# Fitting a minibinder to a reductive aminase-like domain

Helices rich in glycine, alanine and leucine pose a chemical problem: they offer few polar side chains to pair with, and burying their exposed backbone can cost hydrogen bonds to water. Such helices made up much of this site, on an NADPH-dependent reductive aminase-like C-terminal domain-containing protein from Actinomycetes. All structures and outcomes here came from computation, and none was measured.

Target sequence: MYGILDGFLQGTALLTAAGVDAAAFTPVASGGLATVASWLPGYARQIDEGAYAAADSTMDTHLAAIDHLVHESESLGVSTEFPRFVKALADRAIADGHGGNGYPALIEQFRKPAGDRP

Starting 91-residue binder: SASLSEFVFFFEAAFNDGSSELANMSMDEIIELMIEALSPFTDPDALRDFLDYLKKKAKDDADDDDDDKKKKKLFIRLIRLFTLAFAQLFQ

Co-folded model of the target and the binder:
């Protein structure tokens, strides 16, 4: 399954638990996904250069948002497996010194085996 | 750019107990704040349509035309859930 669709399904589960129709959310969600797609060229440039200086939000800021999602998901009885997985990646990135870097620095968590730290 | 930082700021304001800014705003004022903050991330017309949908749902769920506090409380709850759902697309 695709991580992009999983993010949409997780958010939609929160909304439908409150009685919001999935179809009502879809147009604004589609616009959001288009915005994410527009960020990819900049992410690719940072990855190819090996330089992840934050242009916008830092990894610390992203972790704060992920923590809120975990908390609200628990409160509503919605599964937290997906946001907790993303949180674990962000936690490791911060432990490796990327707390002040942008989100593309997360790629280093996929590149390094977990046991490869000094 | 400031646009992602503004989204995270709004998300924290909507979710945090410090929603005292929201407590002093009408539903329509909250909608305009959301559009200002989130239009860089999505289609502004789609965003407005959805926020109007949430406003109508909150009014319908309140059951009582003269309980404006309840309508607004329900609306703010829906806004918080929307913010989480929308932020999930960027993770």

Every swap was made in the binder. Each mutant was built on and compared with the baseline, the best design up to that point.

## S1E + T42L + A85Y

Introducing S1E + T42L + A85Y sharply decreased predicted affinity. The binder's loop residue T42 had hydrogen-bonded to the backbone of target V28 and G32, which leucine's side chain could not do. In helix 4, tyrosine replaced a small alanine against target G11, trading target L15 for F8 and A29. Lost hydrogen bonds or crowding may have been responsible, since position 1 had hardly any contact to lose.

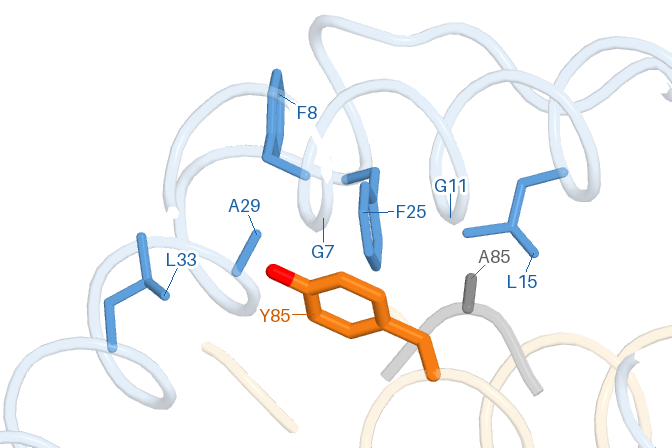
A85Y near target G11, L15 and F25, with the old side chain gray, the new one orange and target residues blue. Each close-up shows one of several predicted models, with close polar atoms joined by dashes; only those that persist from model to model count as bonds in the text.

## L4V + F11E + Q91N

L4V + F11E + Q91N in helix 1 and the tail left predicted binding about as it was. Valine gave up target W39, S57 and H62 for D56, while the glutamate hydrogen-bonded to target H68 and the asparagine to target H62 and Y103. Polar gains may have offset lost packing.

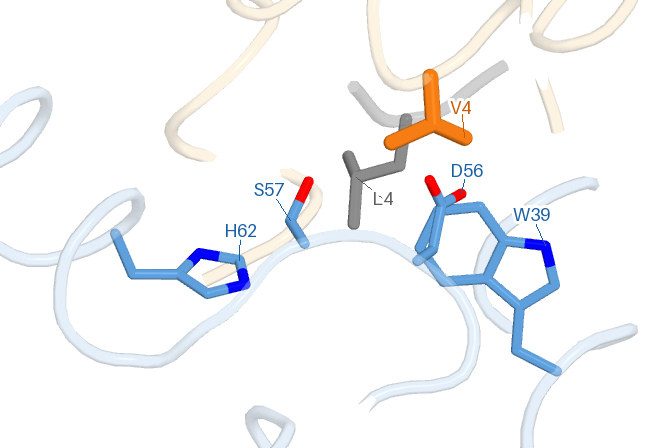
L4V with target W39, D56, S57 and H62.

## F50N + L54M + F90R

When the binder took on F50N + L54M + F90R, its modelled engagement was impaired. In helix 3, F50 had covered target V20, A24, F25 and V28. Asparagine kept only V28 and a hydrogen bond to the A24 backbone, and methionine scarcely reached V20. The arginine formed a salt bridge with target D56 but left G32, T35 and V36. Together, the swaps probably surrendered too much nonpolar contact.

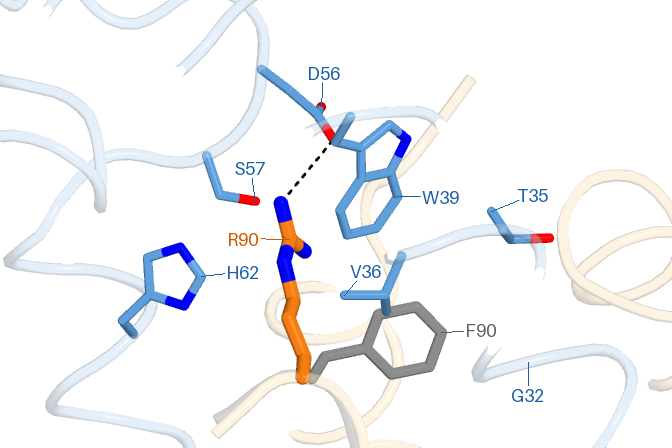
F90R with target V36, W39, D56 and H62.

## E12S + F50L

E12S + F50L likely left complex formation unaffected. Serine still touched target H68, and leucine retained target A24, F25 and V28, losing V20. A smaller hydrophobe apparently sufficed at binder position 50.

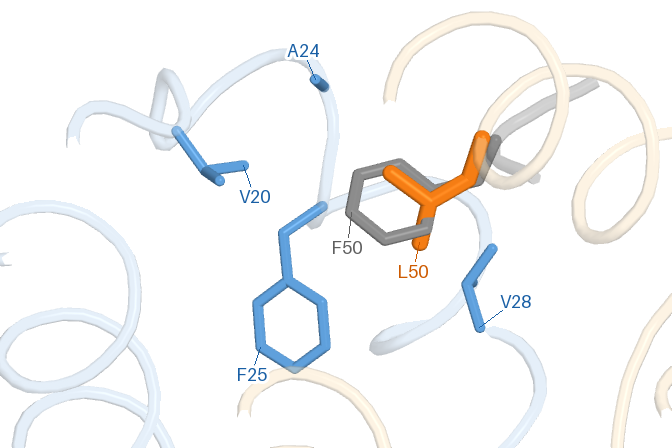
F50L with target V20, A24, F25 and V28.

## S5A + F9N + M34T + I35V

With S5A + F9N + M34T + I35V included, the binder was predicted to outbind the baseline. In helix 1, F9 had made no lasting contact, whereas asparagine hydrogen-bonded to target H68 and the backbone of T61 and A65. An amide can both donate and accept hydrogen bonds, which suits exposed backbone. The new alanine rested on target H62, and binder positions 34 and 35 stayed off the interface. Helix 1 was the plausible source of the gain, though no swap was isolated. All four entered the baseline.

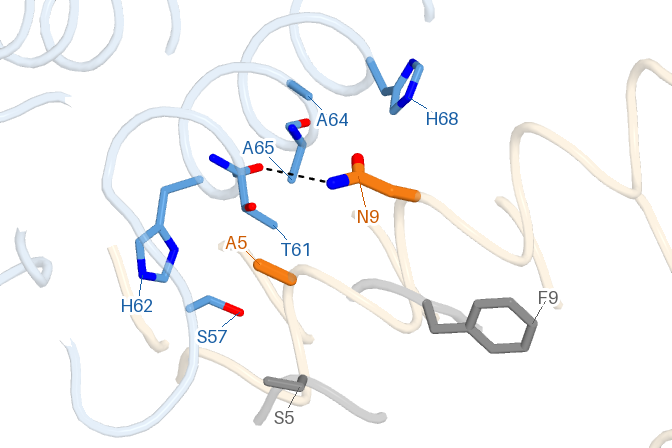
S5A and F9N near target T61, H62, A65 and H68, with the old binder laid onto the new pose.

## L47V + L81I + Q88L

Introducing L47V + L81I + Q88L left predicted affinity essentially unchanged. In helix 4, isoleucine added target L15, and the new leucine kept target Q10, L69 and F82 but lost G7. The shorter valine in helix 3 only grazed target V28, perhaps cancelling any gain.

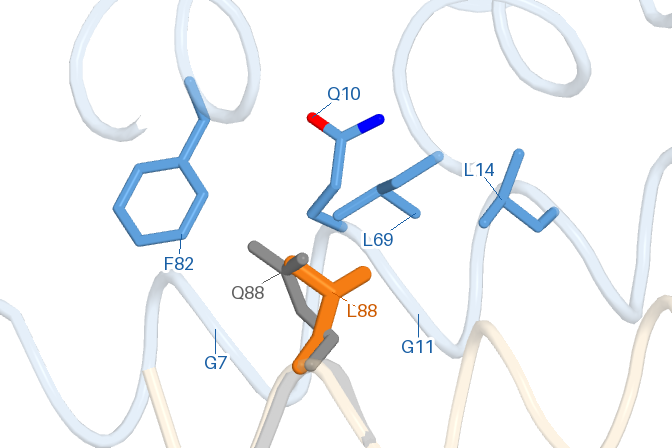
Q88L with target Q10, L69 and F82.

## F50L + Q88L

F50L + Q88L in helices 3 and 4 kept modelled binding level. Binder L50 held target A24 and V28 but not V20 or F25, and binder L88 again lost target G7. Both patches seemed to tolerate leucine.

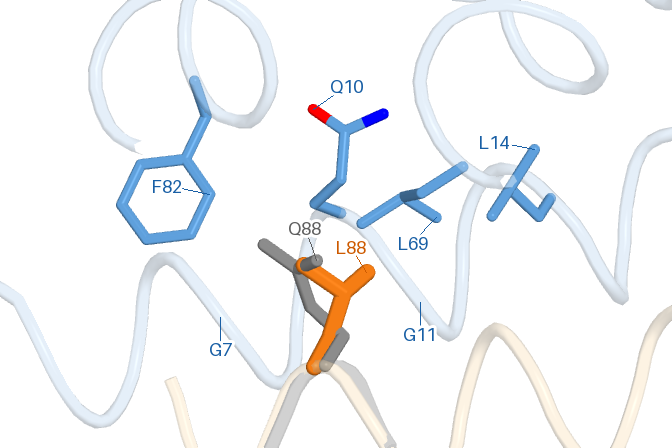
Q88L with target G7, Q10, L69 and F82.

## F90V + Q91P

Once the binder took on F90V + Q91P, its predicted engagement was enhanced. Valine kept target G32, V36 and W39, giving up T35. Proline settled against target Y103, which glutamine had only brushed, and binder Q88 gained a hydrogen bond to target Q10. Proline restricts backbone motion, so a compact, stiffer tail may have helped. Both swaps were carried forward.

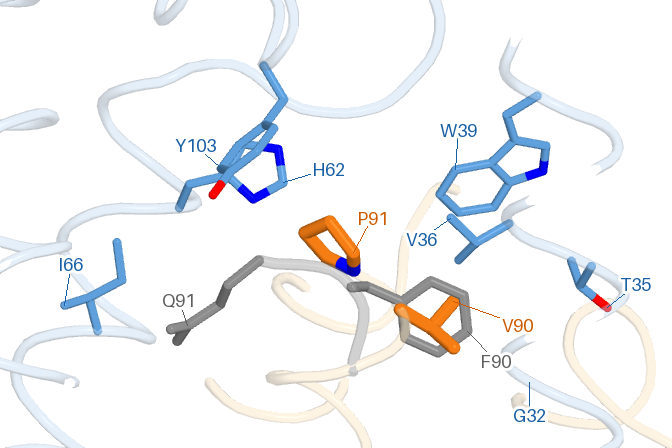
F90V and Q91P with target V36, W39 and Y103.

## F50L + L81I + Q88L

F50L + L81I + Q88L was predicted to favor complex formation. In this baseline, binder L81 had touched only target E72 and L76, and isoleucine added L14, L15 and A18. Binder L88 traded a hydrogen bond to target Q10 for packing on target F82, while binder L50 kept target A24 and V28.

Broader packing at position 81 was an appealing explanation. However, each swap had appeared in neutral mutants, so the benefit may have depended on the combination or the new tail. All three joined the baseline.

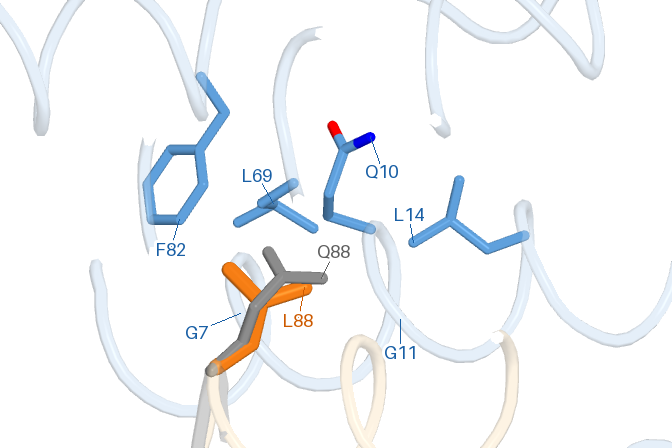
Q88L among target G7, Q10, L69 and F82.

## S1N + N9F + F86Y + P91W

With S1N + N9F + F86Y + P91W included, the binder was expected to fall far short of the baseline. Restoring phenylalanine at position 9 erased the hydrogen bonds to the backbone of target T61 and A65, consistent with that amide mattering. Tyrosine kept the same partners but brought a hydroxyl to a nonpolar patch. New contacts from binder N1 to target W39 and binder W91 to target H62 did not rescue the mutant.

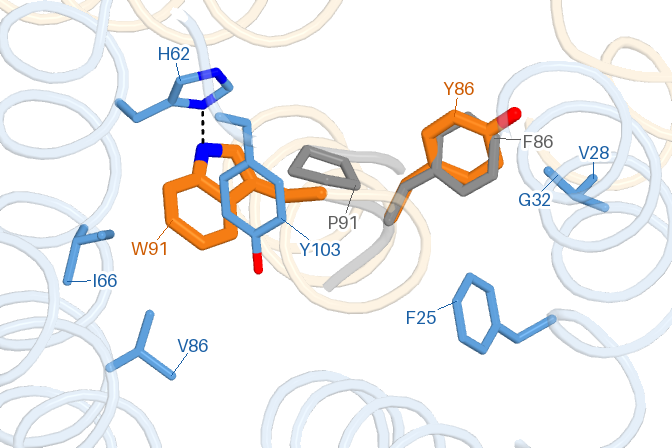
P91W and F86Y with target F25, V28, H62 and Y103.

## A13D + E32D

Introducing A13D + E32D made no real difference to computed affinity. Neither position, in helices 1 and 2 respectively, held on to the target before or after.

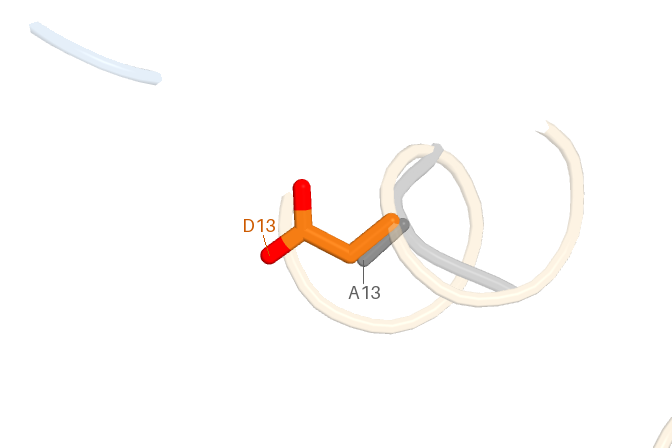
A13D, with no target residue near enough to draw.

## F41L + F82L

F41L + F82L in helices 2 and 4 weakened predicted binding. Binder L41 preserved its backbone hydrogen bond to target T35 and its packing on W39. Binder L82 kept target F25 but lost V28, suggesting that the ring had been needed to span both.

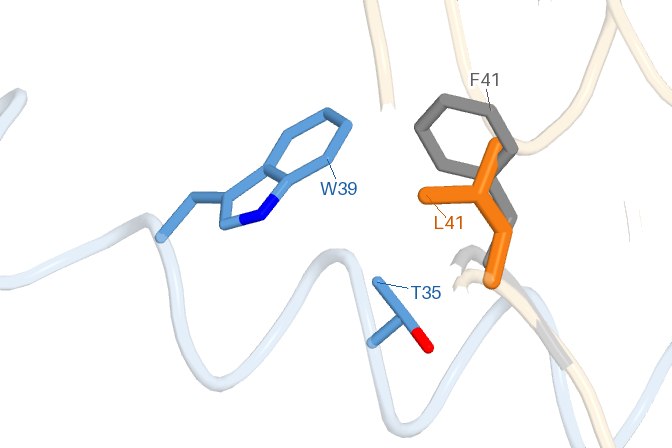
F41L with target T35 and W39.

## A13D + D66G

When the binder took on A13D + D66G, its expected engagement was preserved. Like position 13, the binder's loop position 66 lay off the interface, and no contacts changed.

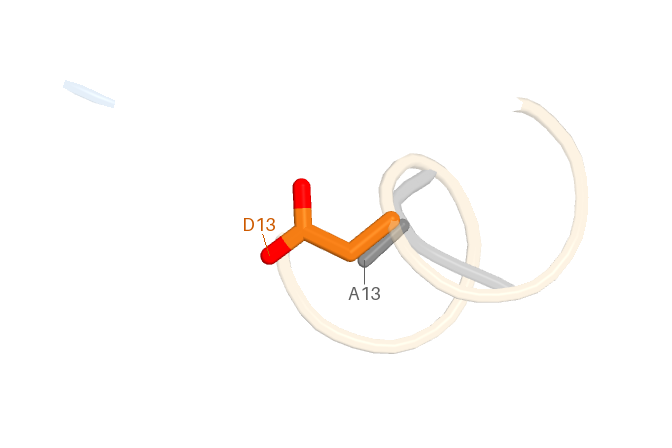
A13D, too far from the target for any of its residues to be shown.

## A13D + D17N + K69E

A13D + D17N + K69E likely had little effect on complex formation. None of these positions made lasting target contact, which may explain why even a charge reversal in helix 4 was tolerated.

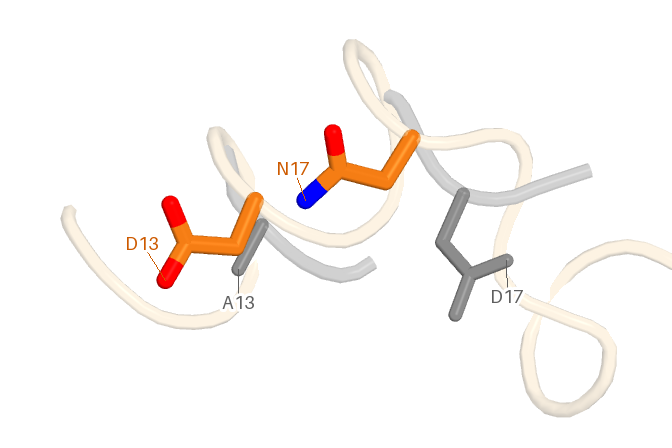
A13D and D17N, with no target residues in drawing range.

## A13D + L74I

With A13D + L74I included, the binder was predicted to track the baseline closely. Position 74 in helix 4 gripped no target residue as either isomer.

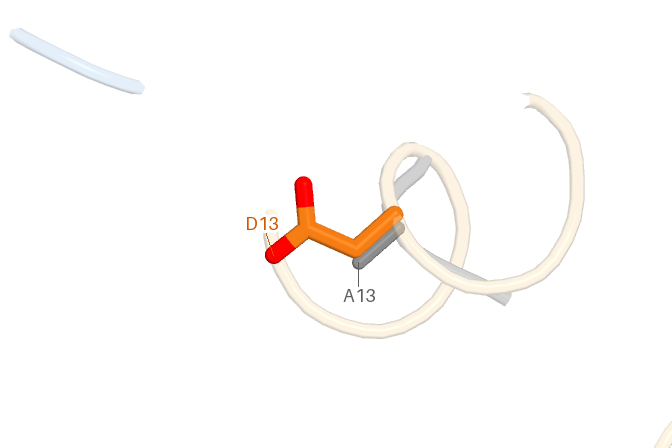
A13D, with no nearby target residue to display.

## E12Q + Y53N + K57G + I81V

Introducing E12Q + Y53N + K57G + I81V greatly decreased predicted affinity. In helix 3, Y53 and K57 had packed on a target loop at V20 and hydrogen-bonded to its D21 and G19, respectively. Asparagine and glycine lost all of this, and glycine also tends to destabilize helices. The glutamine let go of target H68 and the valine of target E72, but releasing the loop looked the likeliest cause.

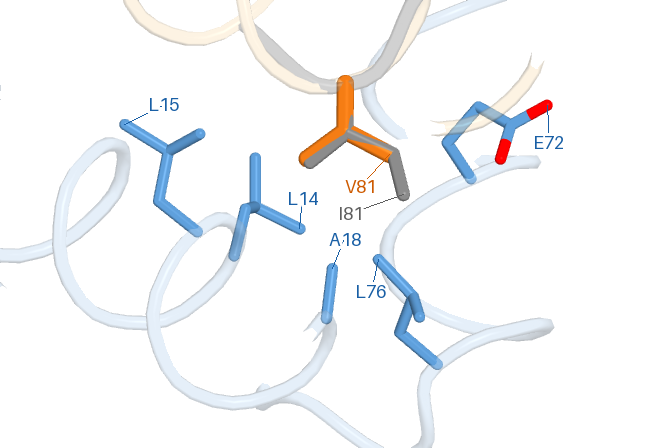
I81V with target L14, L15, A18, E72 and L76.

## E6D + L50E + F82M

E6D + L50E + F82M, spread over three helices, weakened modelled binding. Aspartate kept the hydrogen bond to target S57. Glutamate still touched target A24 and V28, but putting a charge against them probably carried a desolvation cost. Methionine at 82, like leucine earlier, failed to reach target V28.

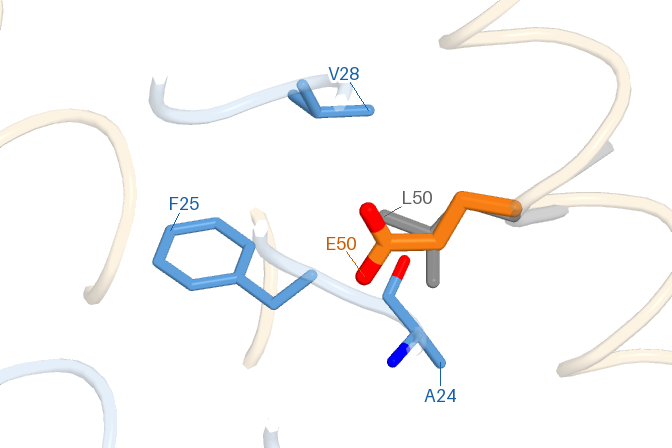
L50E with target A24, F25 and V28.

## E6K + E12R + T42S + L84A

When the binder took on E6K + E12R + T42S + L84A, its predicted engagement suffered. Lysine lost the hydrogen bond to target S57, while arginine stayed on target H68. Serine kept the bond to the target V28 backbone but, lacking threonine's methyl, no longer packed on that residue. In helix 4, alanine barely reached target H68, L69 and E72, which leucine had covered. Several losses may have added up.

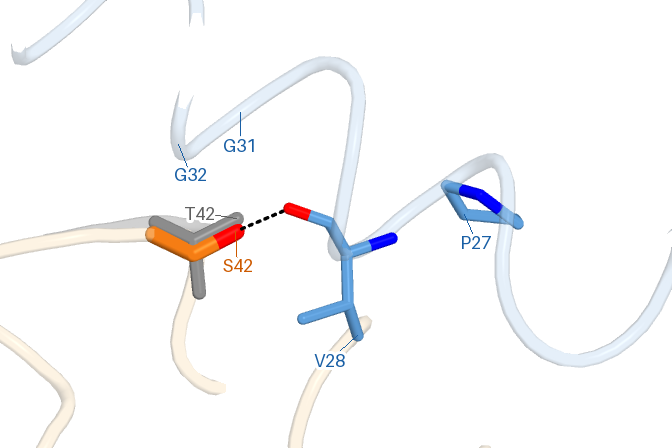
T42S with target P27, V28, G31 and G32.

## What this target wants

The best design came from the F50L + L81I + Q88L mutant and also carried S5A + F9N + M34T + I35V and F90V + Q91P. It was predicted to bind far better than the start, with a confidently modelled interface.

Final sequence: SASLAEFVNFFEAAFNDGSSELANMSMDEIIELTVEALSPFTDPDALRDLLDYLKKKAKDDADDDDDDKKKKKLFIRLIRIFTLAFALLVP

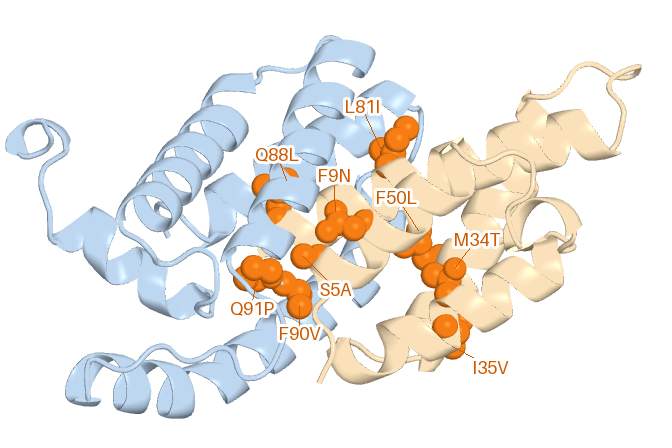
The final complex, with the target pale blue, the binder pale orange and side chains that differ from the start as orange spheres.

With the caution that swaps were always tested in groups, the predictions favored a hydrophobic face on binder helix 4. That meant I81, L84 and L88 against target L14, L15, L69 and L76, a small A85 over target G11, and F82, F86 and L89 along the target stretch from F25 to L33. They also favored leucine or phenylalanine at binder position 50 and a compact V90 and P91 tail.

The favored polar anchors often reached the target's backbone: binder N9 to target T61 and A65, binder T42 to target V28, and binder Y53 and K57 to the target loop from G19 to D21. Binder E6 bonded to target S57, and binder R77 and R80 formed salt bridges with target E72.

The models argued against removing those anchors, putting polar groups at binder position 50, shrinking 82 or 84, or enlarging 85. Binder positions off the interface, such as 13, 17, 66 and 69, tolerated swaps but offered no predicted gain.